The target was a bacterial glutamine amidotransferase, or possibly one domain of it, with this sequence: MKKIIYLYILESMAEWEVGYILQAISMESMLKKQNREFVIKTVGMSKNPIQTIGGLTITPDCLLDEIDENNIVALLLPGAETWNNEENNQILQKALSYIDKGILVGAICGATLPLADLKVLDKFKHTSNSLDYLTLFSKQYSGKKLYVNCPAVVDCNLITASSSGGLLWAKHIIQYLKVFPCEIIESWYNYYFTGDHIYYTELISQSI

The starting design was a 70-residue minibinder: MTVREVARSKSLSIDEKYDIVLAMAKEALKEFPGFKFPDGDDEDDFDDEEKEVNLIIKALILLKAMKIFG

In silico complex, binder last:
């Protein structure tokens, strides 16, 4: 059975934030000499399409109750303008359960606010768009001592990122899941981070 | 209604919050036309009125960023 990375889909999603993790997983079979081990599936509260901030229309692959609880290895929560909608309470309760079970939860940008509200960020080292963002918009947030001013932060099975941290967030996710050998991950990251074609050549050379 | 209560509202959309806070900011800047944005940690020196104006402006910036970046 494939290991499933679930990406939550909601109205006003900042879809560019997940672009790097989508690309990284898409290249698995091309950079490995074995069958694909990982798949991304999108999950939503309904089968109705949503509109992203970037202007895409996305229909989720499955509903919340169709999550394969035996094969999930990560739940990814993207930025969005609609996180305060009560329908999201269900996926947030699943995120809490997955954190307790040791399943990876990734949260980027606006997705860090509901985790602050749920006191998750009081217990894990984390980041967000800024410390002020969390303190101003979340009454429940008491995690200032655990805030780390980096584009993305890993603590145990929680990986958080700012709106600008999608590349580093994706790097941390694929490192945690061990999707590729470390050398491939570093070449991939350095290519996207610098734009230097030497890292593109390095990445391809390592895969041959 | 305070800017914190607006920012933290569960019933207001981001657009509604932005419009309310924008109106608050316009009113505050009429009363304090010489208000300067702090650089770094300068806000620790503000009196109570300056702290409130600074918070309103900060909220406005962050709400705009939410609309742009999610």
């Amino acid at each position: 059975m494939k290991k499933i990375i679930y990406l939550y889909i909601l109205e006003s999603m900042a879809e560019w934030e997940v672009g790097y993790i989508l690309q990284a997983i898409s290249m698995e079979s091309m950079l490995k000499k074995q069958n694909r081990e990982f798949v991304i599936k999108t999950v939503g509260m309904s089968k109705n399409p949503i509109q992203t901030i970037g202007g895409l229309t996305i229909t989720p692959d499955c509903l919340l109750d169709e999550i394969d609880e035996n094969n999930i290895v990560a739940l990814l929560l993207p930025g969005a303008e609609t996180w305060n909608n009560e329908e999201n309470n269900q996926i947030l309760q699943k995120a809490l359960s997955y954190i307790d079970k040791g399943i990876l939860v990734g949260a980027i940008c606006g997705a860090t606010l509901p985790l602050a509200d749920l006191k998750v960020l009081d217990k894990f080292k984390h980041t967000s768009n800024s410390l002020d963002y969390l303190t101003l918009f979340s009454k429940q947030y008491s995690g200032k001592k655990l805030y780390v001013n980096c584009p993305a932060v890993v603590d145990c099975n929680l990986i958080t990122a700012s709106s600008s941290g999608g590349l580093l967030w994706a790097k941390h996710i694929i490192q945690y899941l061990k999707v590729f050998p470390c050398e491939i991950i570093e070449s991939w990251y350095n290519y996207y981070f610098t734009g230097d074609h030497i890292y593109y050549t390095e990445l391809i050379s390592q895969s041959i | 209604m305070t800017v914190r209560e607006v920012a933290r509202s569960k019933s207001l959309s981001i657009d509604e919050k932005y419009d309310i806070v924008l109106a608050m900011a316009k009113e505050a800047l009429k009363e304090f036309p010489g208000f300067k944005f702090p650089d770094g940690d300068d806000e620790d020196d503000f009196d109570d009125e300056e702290k409130e104006v600074n918070l309103i402006i900060k909220a406005l910036i962050l709400l705009k960023a939410m609309k742009i970046f999610g």

The site offered a hydrophobic patch, formed by target Y133, L136 and F137, along with the acidic residues E81, D117 and D132. The binder laid its first and third helices over the patch, while its K10 and K58 formed salt bridges with target D117 and D132, respectively. All structures here were predicted, and every binding outcome was computed from their interfaces rather than measured. Each variant was compared with the reference, the best design up to that point.

The first variant combined A7N, L55Y and I68L. Binder A7 had rested against target L136 and F137, L55 against L136, and I68 had grazed W16 and I53. Predicted binding fell sharply, and the starting design stayed. No reliable pose emerged, so one could only suspect that a polar asparagine or a bulky tyrosine suited the patch poorly.

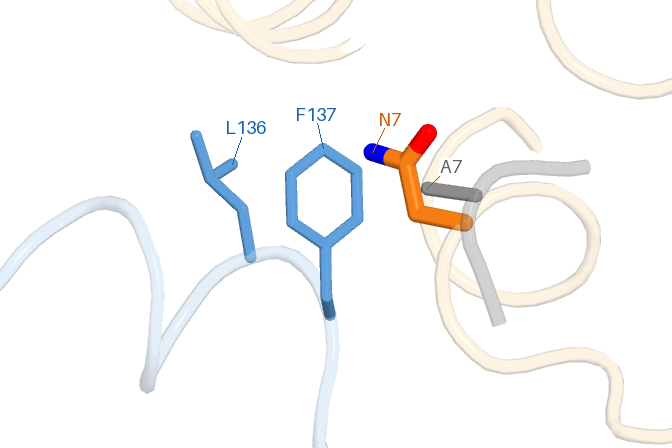
A7N beside target L136 and F137, with the old side chain in gray, the new one in orange and target residues in blue. Dashes in these pictures mark polar contacts in a single prediction; the text follows the consensus of the predictions, so the two can differ.

Next came P38G and D39F in a binder loop, with V53I in the third helix. None of the old residues had touched the target consistently. Predicted binding was essentially unchanged, and the replacements were dropped. The new residues also made no lasting contact, which probably explained the indifference.

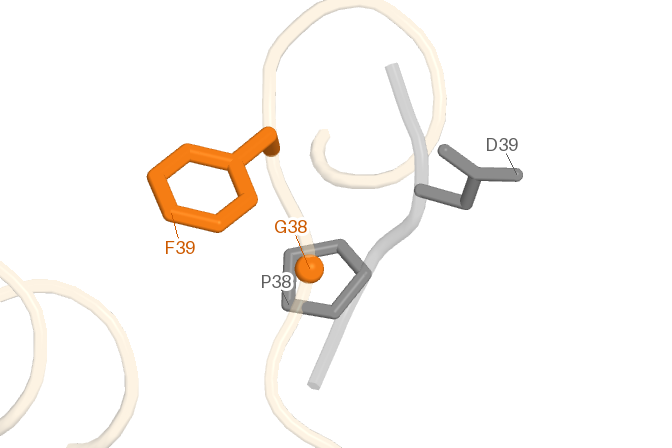
D39F and P38G, with the old binder laid onto the new pose and no target residue near enough to draw.

The third variant carried A7W, K17S and L62Y. Binder A7 had sat against target L136 and F137, K17 had brushed N84, and L62 had leaned on D132 and F137. This was a far poorer predicted binder, with no dependable pose. Two large rings may have overcrowded the surface around F137, though neither was tested alone.

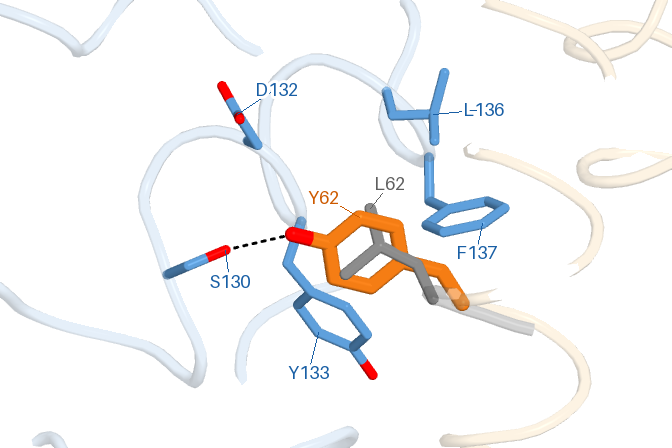
L62Y with target D132, Y133, L136 and F137.

Then came R8Q and I14V. In the binder's first helix, R8 had hydrogen-bonded to the backbone of target T135 and L136 and lain against F137 and K139; in the second, I14 had touched target E81. The pair was predicted to boost binding and became the reference. Q8 kept the bond to L136, V14 still met E81, and binder R4 took over the bond to T135. Removing a positive charge beside target K139 may have helped.

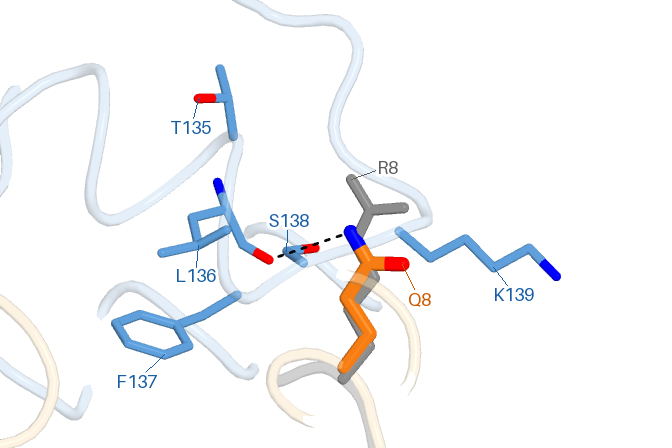
R8Q along target residues T135 to K139.

On that background, R4W, Q8W and F69I were tried. Binder R4 and Q8 had bonded to the target backbone, while F69 had skimmed several target residues, including W16 and S163. The set was predicted to diminish binding greatly. W8 still bonded to the backbone, W4 traded its hydrogen bond for contact with L136, and I69 settled against W16. These contacts did not readily explain so large a loss.

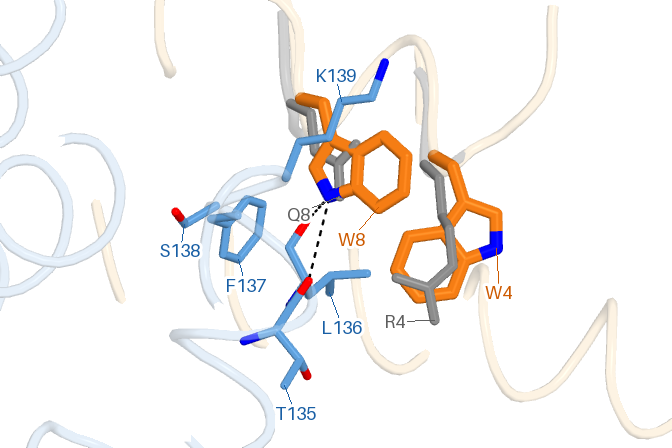
Q8W and R4W along target residues T135 to K139.

The sixth variant joined R4H and Q8W to K58Y, replacing the same backbone partners and the lysine paired with target D132. It came out a much poorer predicted binder. H4 only grazed target L136, W8 bonded to that residue's backbone, and Y58 hydrogen-bonded to D132. Losing the salt bridge was one plausible cost, although this variant and the previous one also shared Q8W and the loss of R4.

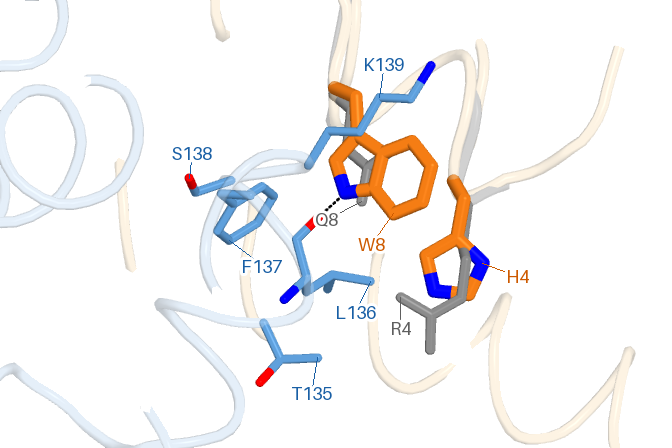
Q8W and R4H along target residues T135 to K139.

L62V and F69L followed in the third helix, where L62 had contacted target D132 and F137 and F69 had lain loosely near W16 and S163. Predicted binding held level, and the reference stood. V62 kept both partners and added Y133, while L69 rested on S163. Somewhat smaller hydrophobic side chains seemed acceptable here.

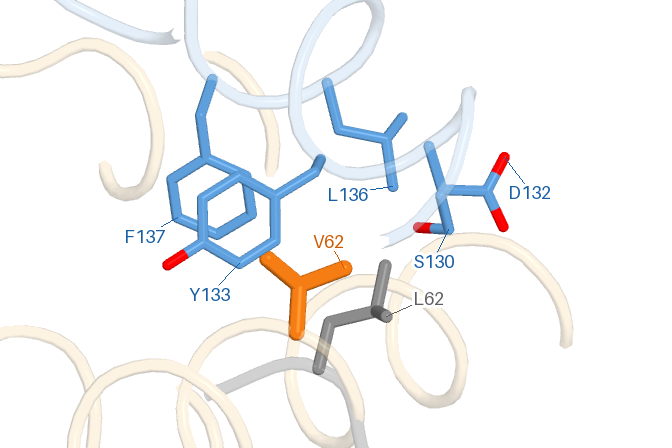
L62V with target D132, Y133, L136 and F137.

The eighth variant brought R4D, K10I and L62G. Binder R4 had bonded to target T135, K10 had paired with D117, and L62 had covered D132 and F137. Together they were predicted to diminish binding. The hydrogen bond and salt bridge vanished, and G62 scarcely reached Y133 and F137. Any of these losses could have contributed.

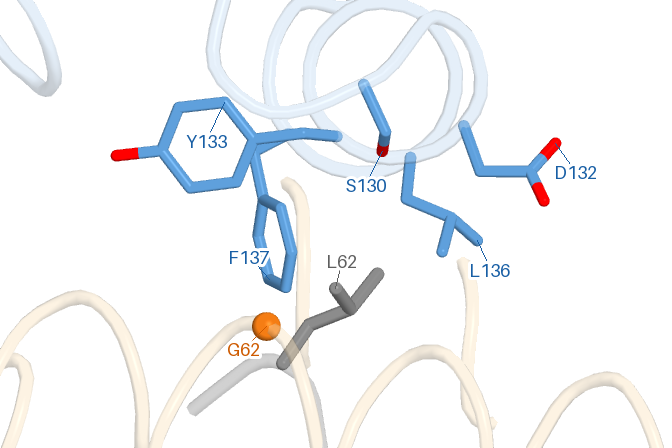
L62G with target D132, Y133, L136 and F137.

Next were S9D, E43I and M66Q. Binder S9 had brushed target N84, E43 had no regular partner, and M66 had lain across Y133 and F137. Predicted binding dropped steeply. Without a trustworthy pose, there were no contacts from which to identify the cause.

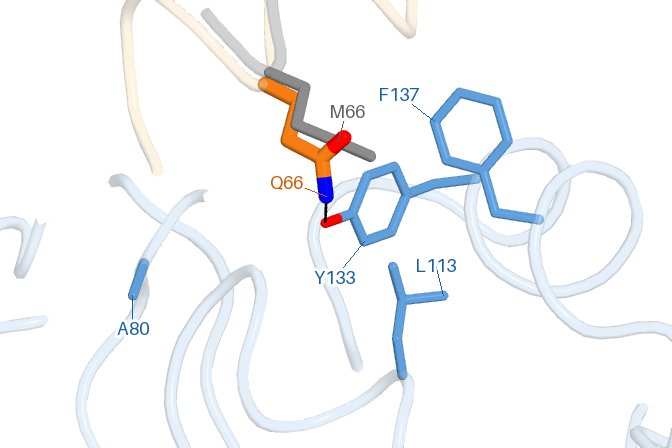
M66Q among target A80, L113, Y133 and F137.

The tenth variant combined D15S, A59V and M66Q. Binder D15 had sat near the like charge of target E81, A59 had grazed L136, and M66 had contacted Y133 and F137. It was a better predicted binder, and all three replacements were carried forward. Q66 hydrogen-bonded to Y133, V59 lightly touched L136 and F137, and S15 left a neutral group near E81. Relieved repulsion and the new bond were both plausible reasons. M66Q had now appeared in a loss and a gain, a warning against judging one replacement by its group.

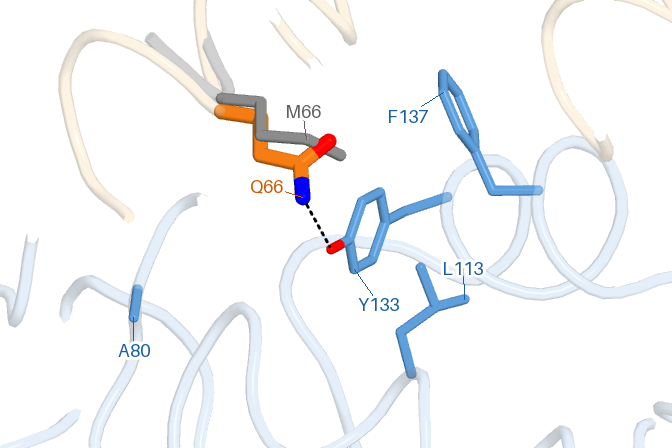
M66Q with target A80, L113, Y133 and F137 around it.

Then came L55Y, V59S and G70I. Binder L55 had leaned on target L136, V59 had skirted the patch, and the terminal G70 had made backbone hydrogen bonds with A80 and G110. The result was a far poorer predicted binder that could not be placed with confidence. A branched side chain may have obstructed the terminus, but L55Y, also present in the first variant, was another suspect.

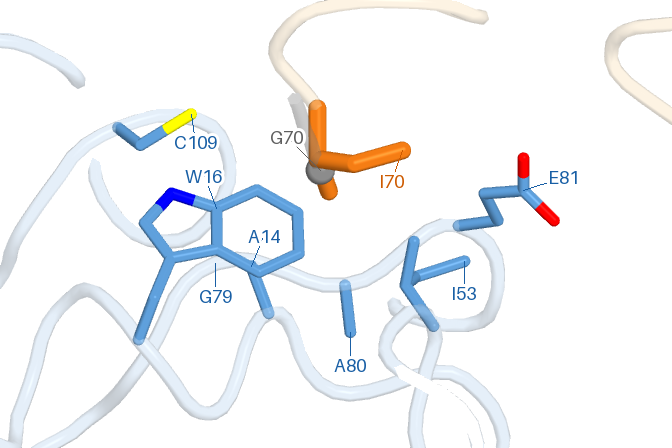
G70I near target W16, G79, A80, E81 and C109.

The twelfth variant introduced K17Q, D47T and L63A. In the reference, binder K17 and D47 had no consistent target contact, while L63 pressed against target F137. Predicted binding improved, making this the new reference. A63 and Q17 touched F137 only lightly, but binder V59 now sat firmly against it and K10 bonded to its backbone. The smaller alanine may have let the binder reseat around that ring.

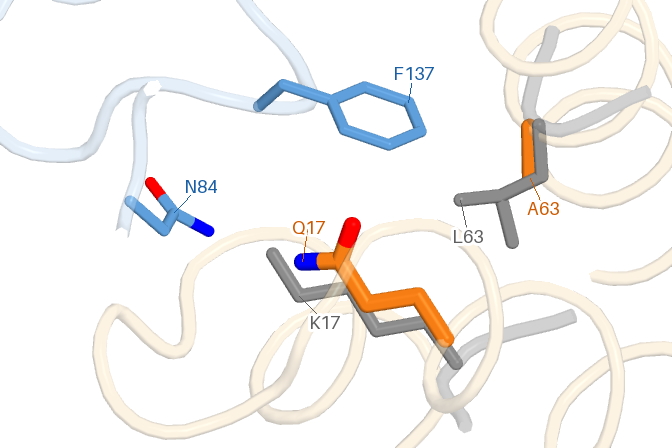
L63A and K17Q with target N84 and F137.

S9D and K30R were tried next. Binder S9 had grazed target N84, and K30 had no steady partner. The pair made no appreciable difference to predicted binding and was not kept. D9 still grazed N84, R30 stayed unengaged, and binder Q8 regained a bond to the backbone of target L136. Aspartate at position 9 thus appeared tolerable, at least on this background.

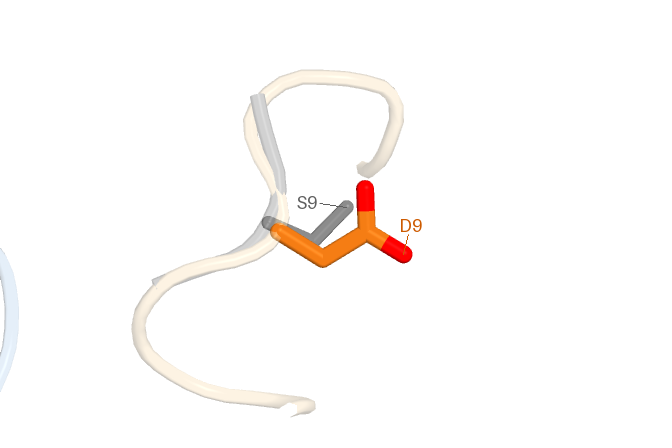
S9D, with no target residue near enough to draw.

The fourteenth variant paired V14Y with V59E, replacing valines that had rested on target E81 and F137, respectively. It was predicted to diminish binding severely, and no credible pose was found. Burying a carboxylate against a phenyl ring would likely be costly, and tyrosine may have been too large at position 14.

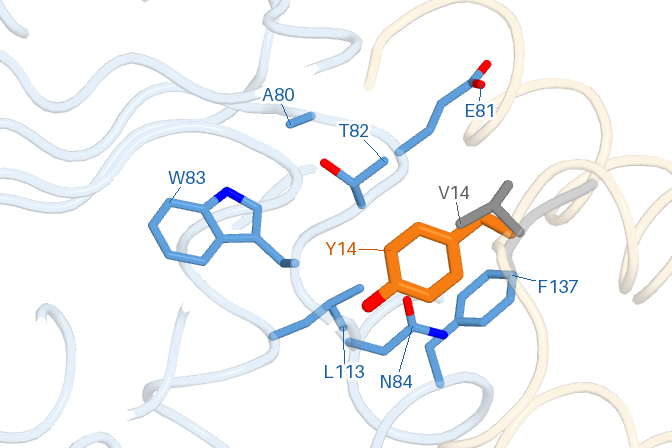
V14Y near target E81, W83, N84 and F137.

Another variant made Q17K, F37Y and E43T. Binder Q17 had brushed target N84 and F137, while the two loop residues had no lasting contacts. Predicted binding stayed about the same, so the reference was retained. K17 made the same light contacts, although binder K10 lost its bond to the F137 backbone. This suggested that K17Q had contributed little to the earlier gain.

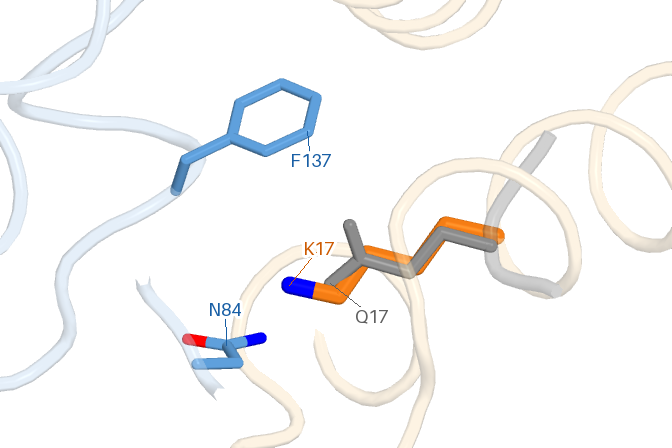
Q17K with target N84 and F137.

The best design overall was therefore the twelfth variant, carrying R8Q, I14V, D15S, K17Q, D47T, A59V, L63A and M66Q. It was a far better predicted binder than the start, with a confidently modelled interface and this sequence: MTVREVAQSKSLSVSEQYDIVLAMAKEALKEFPGFKFPDGDDEDDFTDEEKEVNLIIKVLILAKAQKIFG

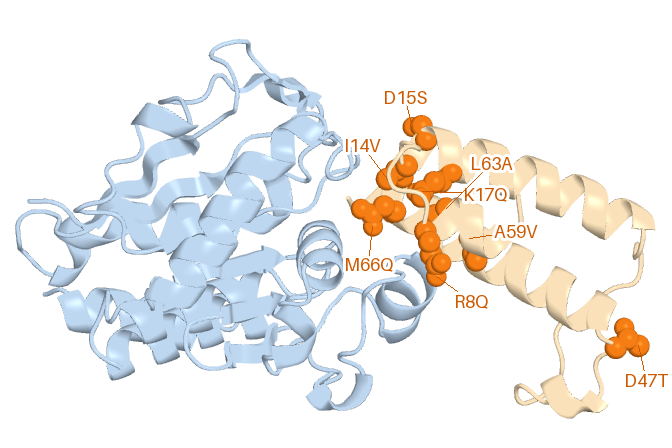
The final complex, with the target in pale blue, the binder in pale orange and side chains that differ from the start as orange spheres.

So what did this target want? The predictions favored small or medium hydrophobic side chains around target Y133, L136 and F137, supplied by binder A7, V59 and L62, with alanine at 63. Nearby they favored glutamine at 8 beside target K139, glutamine at 66 bonding to Y133 and A80, and lysines at 10 and 58 pairing with D117 and D132. Facing target E81, they favored a compact valine at 14 and a neutral residue at 15. Binder F69 rested on target S163, and backbone bonds from L12 to target N84 and from G70 to A80 and G110 completed the interface.

Because replacements always came in groups, each preference remained an inference. With that caution, the predictions argued against aromatic rings at binder positions 4, 7, 8, 14, 55 and 62, polar or charged groups at 7 and 59, stripping position 62 to glycine, adding bulk at 70, and giving up either salt bridge.